# Reading a nanobody's interface with a DUF2442 protein

The starting design is a 119-residue nanobody that sits against a bacterial DUF2442 domain-containing protein, using all three CDR loops and part of its framework.

Target sequence: MDFIPHVVEAEYIKNYTIRLRFSDGSIKIVSLESYVERGGVFSSLKDKEFFKNFFIDLNTLCWPNGADIAPERLYEIGKKVSNEMLEVAYEKS

Starting nanobody: QLQLVESGGGLVQPGGSLRLSCEASGFTVSDHSMYWYRQAPGKQRELVAYIRVSGSTTYADSVKGRFTISRDNAKNTVYLQMNSLRPEDTAIYYCVTIGTRNSVRTLYWGKGTPVTVSS

Predicted starting complex, target first:
């Protein structure tokens, strides 16, 4: 058993919110607004078009300018979703 | 099949100019953000410039005012005009976009086109 699951899928929902699926099968919604405010390589994430252009590399969420977030951190801050919660999130977008 | 083919690299003296081209197939360039990266020998890849779906552009500080990214949607092609070239611009230049394979978003890289700036 891995100590920290890997990110295997990611889908943009709205604003600074992304739906992640981890290697343990769990699905979590992460809000990354606090990372947008950090500066450095994360300052480009203020541009929502750039934010939407994430991809998966190194088993985690990455952006074209080299920004990434540790997969264990995403797992920690992510909120587990049910079908009901996921449905509500898409309707608000 | 998503493909990116760069051309236009070569040897040029400092102060000179080159225009790189990236011809895309398998997708429409105006539907994607398009990126130019470069990698100098012994260095990490770096993002040089990109053009958004909207058409707005962003540049690395090291190339602002000297490089211009543009696209020609009729030719499905992205360009990088490089002026006032310096030896530190020596690198392999890559055209890049984000695509999806097996439901996974990933970078698609061109083969690269080498640029050497030397007297």
């Amino acid at each position: 058993m891995d100590f920290i699951p890997h990110v295997v899928e990611a889908e943009y929902i709205k604003n600074y919110t992304i739906r992640l699926r981890f290697s343990d099968g769990s699905i979590k919604i992460v809000s990354l607004e606090s990372y947008v405010e950090r500066g450095g390589v994360f300052s480009s994430l203020k541009d929502k078009e750039f934010f939407k252009n994430f991809f998966i590399d190194l088993n985690t969420l990455c952006w074209p300018n080299g920004a990434d977030i540790a997969p264990e951190r995403l797992y920690e801050i992510g909120k587990k979703v049910s079908n009901e919660m996921l449905e509500v999130a898409y309707e608000k977008s | 099949q998503l493909q990116l083919v760069e051309s236009g690299g070569g040897l040029v003296q400092p102060g000179g100019s080159l225009r790189l081209s990236c011809e895309a197939s398998g997708f429409t360039v105006s539907d994607h953000s398009m990126y130019w990266y470069r990698q100098a020998p012994g260095k990490q890849r770096e993002l040089v410039a990109y053009i958004r779906v909207s058409g707005s552009t962003t540049y690395a500080d090291s190339v602002k005012g000297r490089f211009t990214i543009s696209r020609d949607n009729a030719k499905n092609t992205v360009y990088l005009q490089m002026n006032s070239l310096r030896p530190e611009d020596t690198a392999i230049y890559y055209c890049v976009t984000i695509g999806t394979r097996n439901s996974v978003r990933t970078l698609y890289w061109g083969k690269g086109t080498p640029v050497t700036v030397s007297s």

All structures and binding effects here are computed, not measured. Numbering runs sequentially along each chain, and mutations are always in the binder.

In CDR1, S33 hydrogen-bonds to target N53 and Y35 rests on target P64, which framework residues Y37 and L47 also contact. In CDR2, Y50 meets target F50, R52 forms a salt bridge with target D47, and the V53 backbone hydrogen-bonds to target E49. CDR3 lies along target residues 52 to 56.

## CDR3 and the neighbouring tyrosines

Q: Would I regret ordering Y to L at position 50, I to M at position 98 and R to D at position 105?

A: Probably; predicted binding gets worse. Originally, Y50 covers target F50, I98 lies against target N53 and F55, and R105 hydrogen-bonds to the backbone of target K52 and F54. Aspartate cannot donate those bonds, but this candidate has no reliable pose to show what fails.

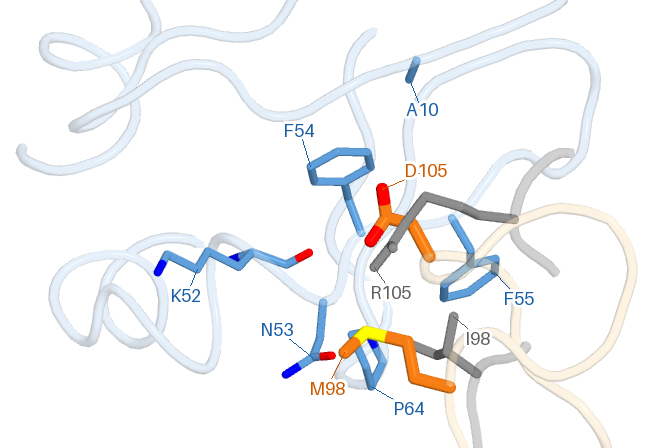
R to D at position 105 and I to M at position 98, overlaid on the earlier pose near target K52 to F55, with old side chains gray, new ones orange and target residues blue. Here and below, any dashes link polar atoms that lie close in one sampled model; the text follows the consensus of the predictions, so the two can differ.

Q: How do I to L at position 98 and S to D at position 103 affect binding?

A: Negatively, the prediction suggests. The new contacts are uncertain. Leucine's different branching may fit target N53 and F55 less well, and since S103 grazes target E9, aspartate could bring like charges together.

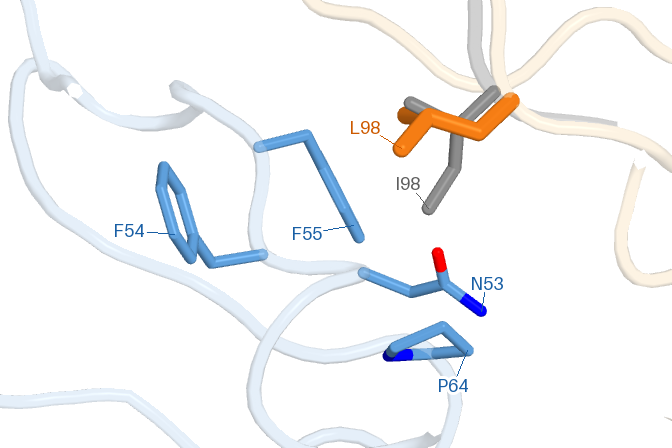
I to L at position 98, near target N53, F55 and P64.

Q: Does binding go down after S to R at position 54 and R to S at position 105?

A: Yes, it is predicted to fall, with no dependable placement. S54 only brushes target E49, whereas R105 lies across target F54 and F55, a surface serine may be too short to cover.

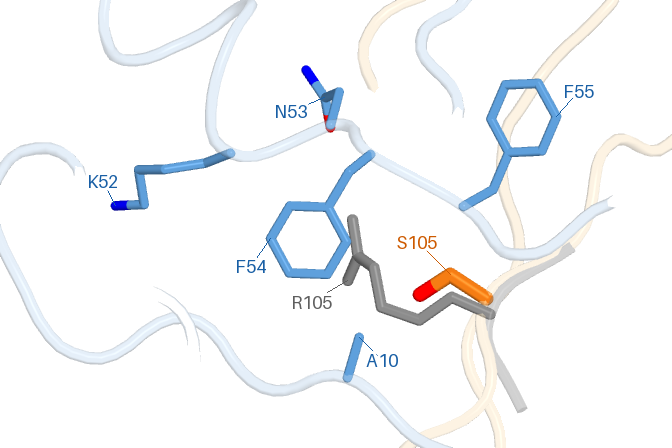
R to S at position 105, near target K52, F54 and F55.

Q: Are I to N at position 98, S to R at position 103 and R to V at position 105 likely to harm binding?

A: Yes, harm is predicted. Asparagine makes a contact with target F55 polar, arginine adds bulk near target E9, and valine cannot make R105's side-chain hydrogen bonds. Without a trustworthy pose, the cause stays open.

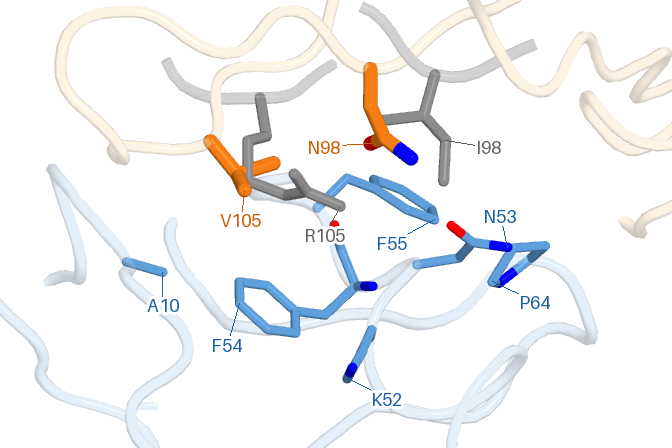
R to V at position 105 and I to N at position 98, near target N53, F54 and F55.

Q: Does the nanobody bind better with Y to D at position 35 and V to I at position 104?

A: No, predicted binding is worse and the pose unresolved. Replacing the ring on target P64 with a charge seems more disruptive than enlarging the side chain on target I56, though neither is tested alone. The start remains the working design.

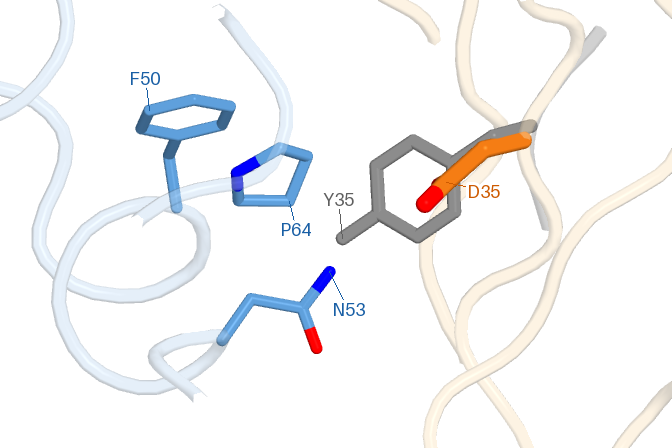
Y to D at position 35, near target F50, N53 and P64.

## Around target E49, F55 and P64

Q: Might R to L at position 52 and L to R at position 107 weaken binding?

A: No; predicted binding is far better. L52 gives up the salt bridge to target D47 but still rests against target E49. R107 keeps leucine's contact with target F55 and adds a salt bridge to target D57. Nonpolar packing at 52, the new charge pair, or both may help. Both mutations enter the working design.

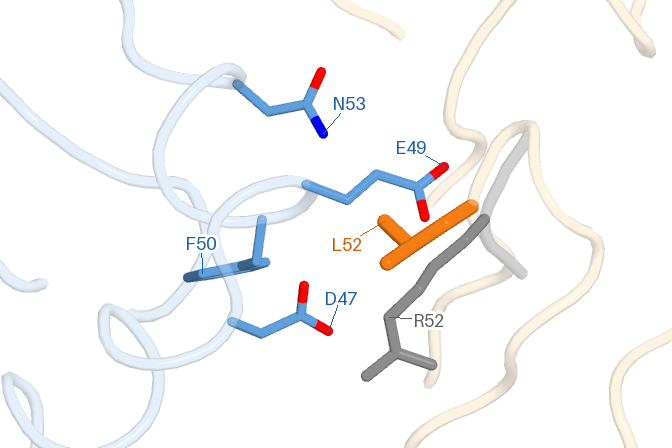
R to L at position 52, near target D47, E49 and F50.

Q: Would I regret Y to H at position 35, Y to M at position 50 and I to Y at position 98?

A: Probably; computed binding is far worse, and no clear pose emerges. The original residues cover target P64, F50, N53 and F55, so reshaping all three may spoil the central fit.

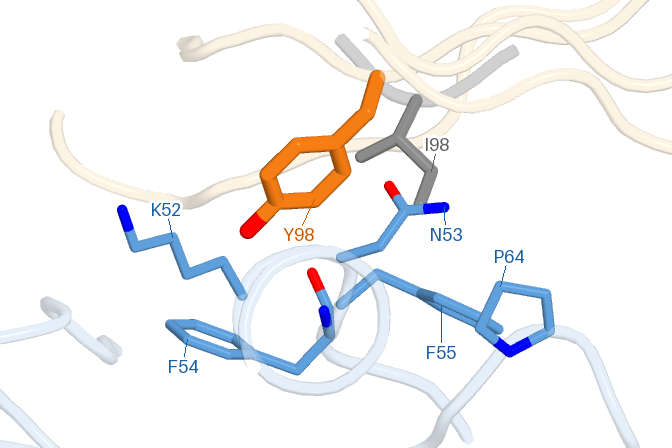
I to Y at position 98, near target N53, F55 and P64.

Q: What is the impact of Y to R at position 35 and S to T at position 54?

A: Strongly negative in the prediction, with the new contacts unknown. Arginine puts a charge where a ring meets target P64. S54 hydrogen-bonds to target E49 in the working design, and threonine's extra methyl might disturb that.

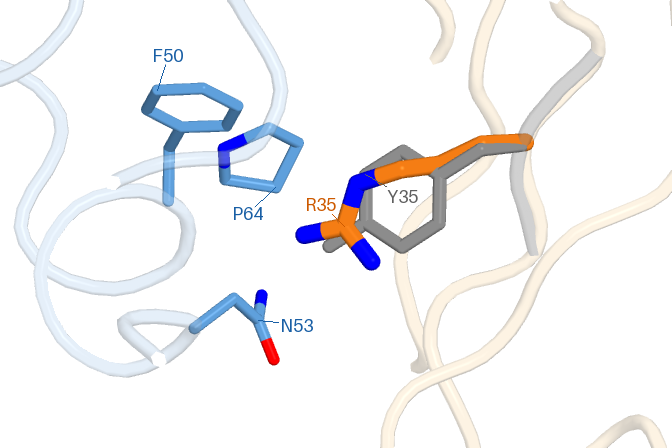
Y to R at position 35, overlaid on the earlier pose near target F50, N53 and P64.

Q: Does binding drop with Y to F at position 35, S to Y at position 54 and R to M at position 105?

A: No, predicted binding rises. F35 reaches target F50 and N53 as well as P64. Y54 leans on target E49, while the hydrogen bonds to it from binder positions 53 and 54 disappear. M105 loses arginine's side-chain hydrogen bonds but keeps the packing against target F54 and F55 and the backbone bond to target I56.

L52 also gains contact with target F50, and I98 with target P64. Broader packing plausibly outweighs the lost polar contacts. All three mutations carry forward.

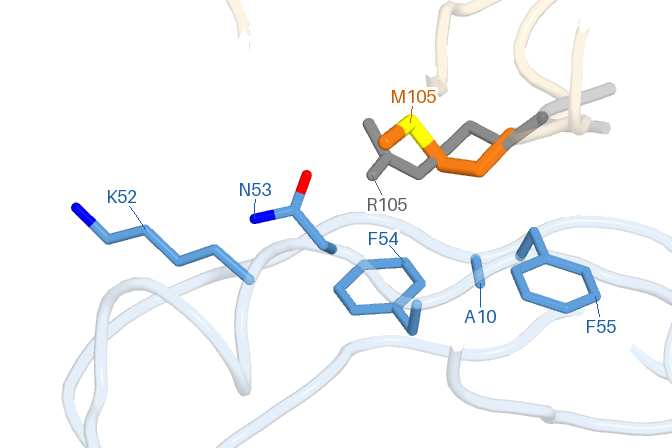
R to M at position 105, near target K52, F54 and F55.

Q: Are M to P at position 105 and R to L at position 107 likely to be harmful?

A: No, they are predicted to help. P105 retains methionine's contacts and adds packing against target A10 and I56, while S103 gains a backbone-to-backbone hydrogen bond with target A10. Proline may hold CDR3 in a suitable shape.

L107 still covers target F55 but loses the bridge to target D57, which therefore seems dispensable. I98 also eases off target P64, and V104 off target I56. Both mutations join the working design.

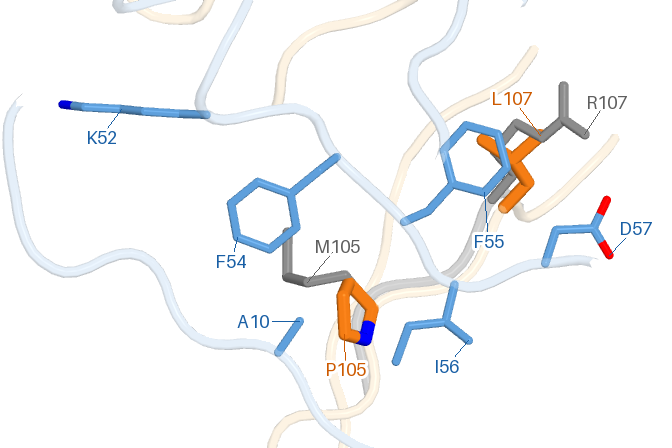
M to P at position 105 and R to L at position 107, near target A10, F55, I56 and D57.

## Side chains across the three loops

Q: Might a candidate with L to K at position 52 and V to M at position 104 bind more poorly?

A: Yes, far poorer binding is expected, in a different pose. L52 rests on target E49 and F50, whereas K52 finds no lasting partner. Position 104 moves from skimming target V8, E9 and I56 to skimming target S43 and S44. Losing leucine's packing may matter most.

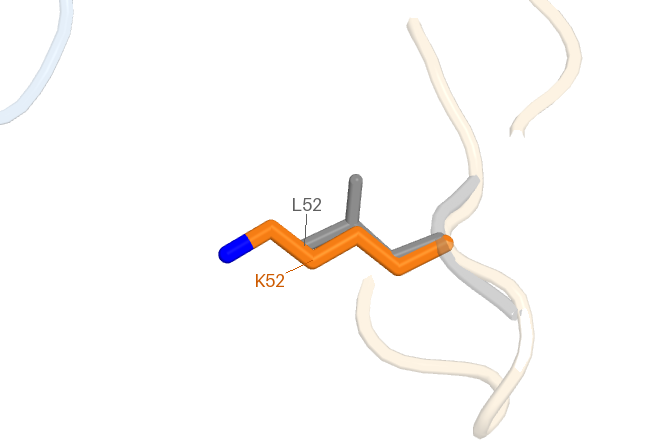
L to K at position 52, with the old binder overlaid on the new pose.

Q: Would I regret ordering S to H at position 33 and T to P at position 106?

A: Probably; predicted binding is much worse, with no settled pose. Histidine may be too bulky where serine hydrogen-bonds to target N53. T106 hardly contacts target F55 and I56, but a second consecutive proline could distort CDR3.

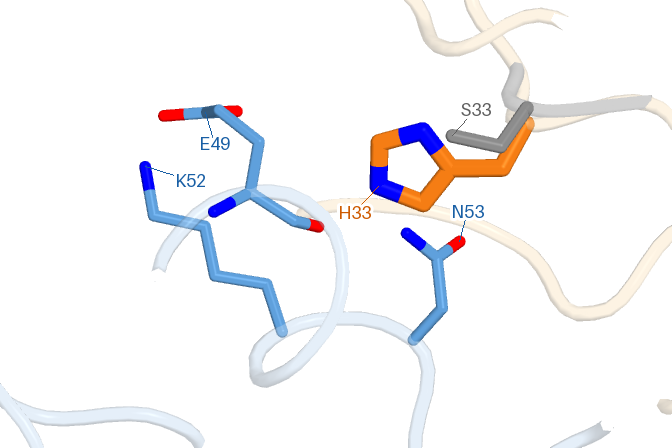
S to H at position 33, overlaid on the earlier pose near target E49, K52 and N53.

Q: How would you describe the impact of N to K at position 102 and L to M at position 107?

A: Negligible, as modelled. K102, like asparagine, only grazes target E9, and methionine supplies a similar nonpolar contact with target F55. The working design stays unchanged.

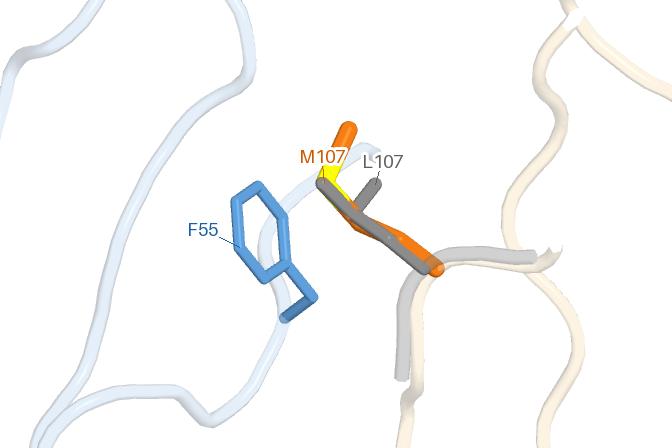
L to M at position 107, beside target F55.

Q: Does binding go down after L to D at position 52 and L to V at position 107?

A: Yes, it is predicted to fall sharply, leaving the pose uncertain. Aspartate replaces leucine's packing with a negative charge near acidic target D47 and E49, and valine may fall short of target F55.

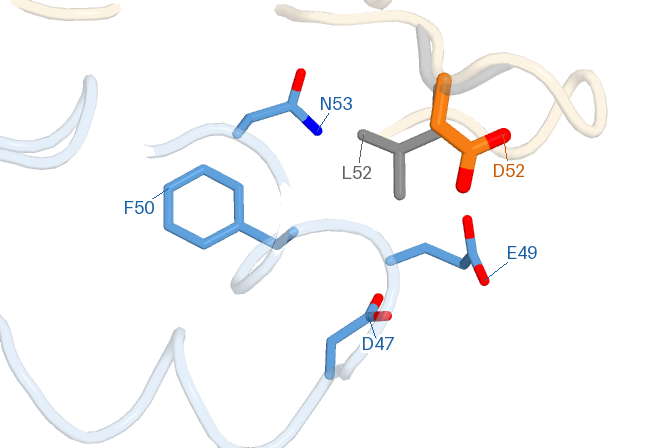
L to D at position 52, overlaid on the earlier pose near target D47, E49 and F50.

Q: Are L to K at position 52 and L to M at position 107 likely to hurt binding?

A: Yes, a large loss is predicted. K52 loses hold of target E49 and F50, Y54 leaves target E49, and position 107 moves from target F55 to target F50, N53 and P64. Since M107 is tolerated in an earlier candidate, lysine is the likelier cause.

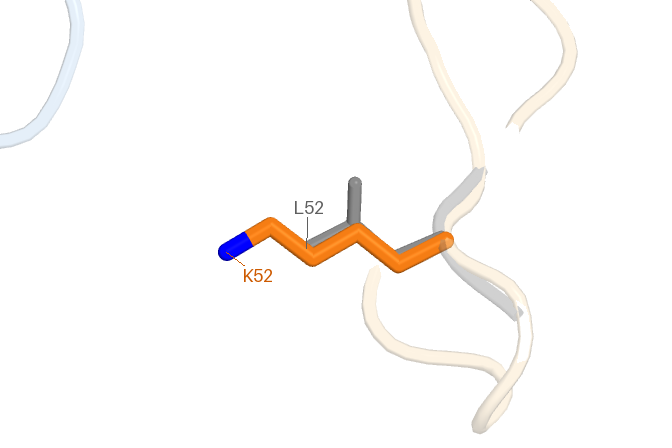
L to K at position 52, with the old binder laid onto this candidate's pose.

Q: Is binding better with Y to A at position 50 and S to D at position 103?

A: No, it is predicted to be far worse. The pose shifts, and neither new residue holds a steady contact. Alanine removes the ring against target F50. Position 103 loses its backbone bond to target A10, perhaps because target E9 repels aspartate.

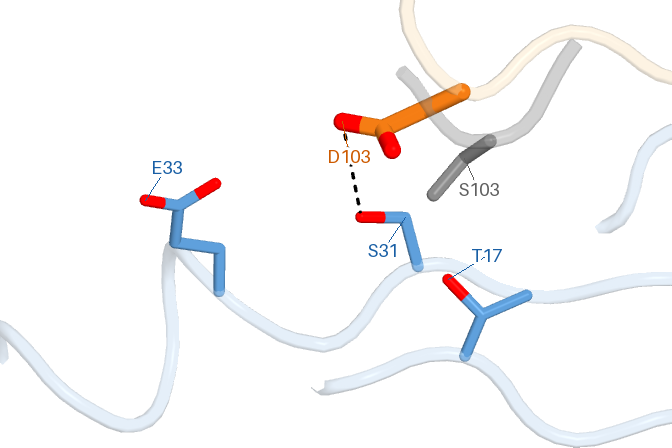
S to D at position 103, with the old binder overlaid on the new pose near target T17, S31 and E33.

Q: Might S to G at position 33, L to M at position 52 and L to F at position 107 weaken binding?

A: Yes, much weaker binding is expected. Glycine removes the hydroxyl facing target N53, and the other mutations reshape side chains that meet target E49, F50 and F55. With no credible pose, the contacts cannot apportion the loss.

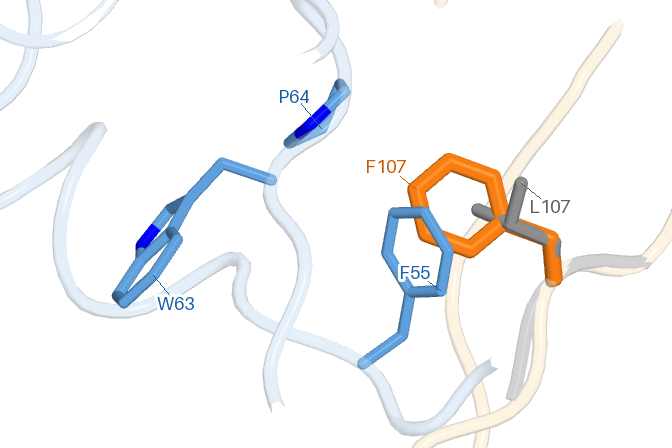
L to F at position 107, overlaid on the earlier pose near target F55, W63 and P64.

## The whole interface

The best design overall is predicted to bind far better than the start. It carries Y to F at position 35, R to L at position 52, S to Y at position 54 and R to P at position 105.

Final sequence: QLQLVESGGGLVQPGGSLRLSCEASGFTVSDHSMFWYRQAPGKQRELVAYILVYGSTTYADSVKGRFTISRDNAKNTVYLQMNSLRPEDTAIYYCVTIGTRNSVPTLYWGKGTPVTVSS

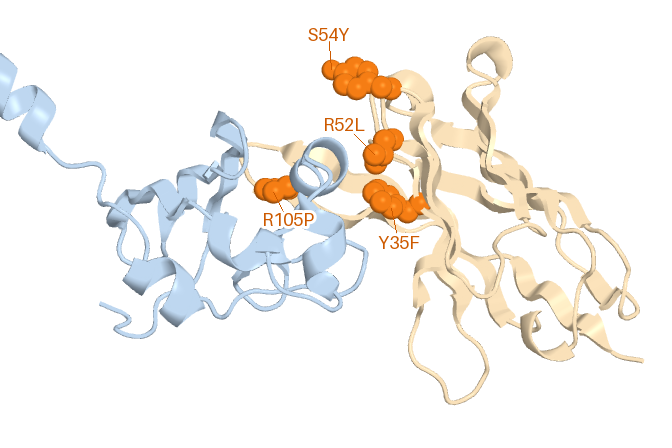
The final complex, with the target pale blue, the binder pale orange and side chains that differ from the start as orange spheres.

The predictions favor a closely fitted, largely nonpolar binder face. F35, Y37 and L47 gather around target P64; Y50, L52 and Y54 cover target E49 and F50; and I98, P105 and L107 surround target F55, with methionine also tolerated at 107. Hydrogen bonds link small S33 to target N53, Y37 to the backbone of target P64, and the backbones of S103 and P105 to target A10 and I56.

Candidates with a charge at 35, 52 or 103, without the ring at 50, or with S33 or I98 replaced are predicted to fare worse. Because every candidate combines mutations, these single-position preferences remain inferences.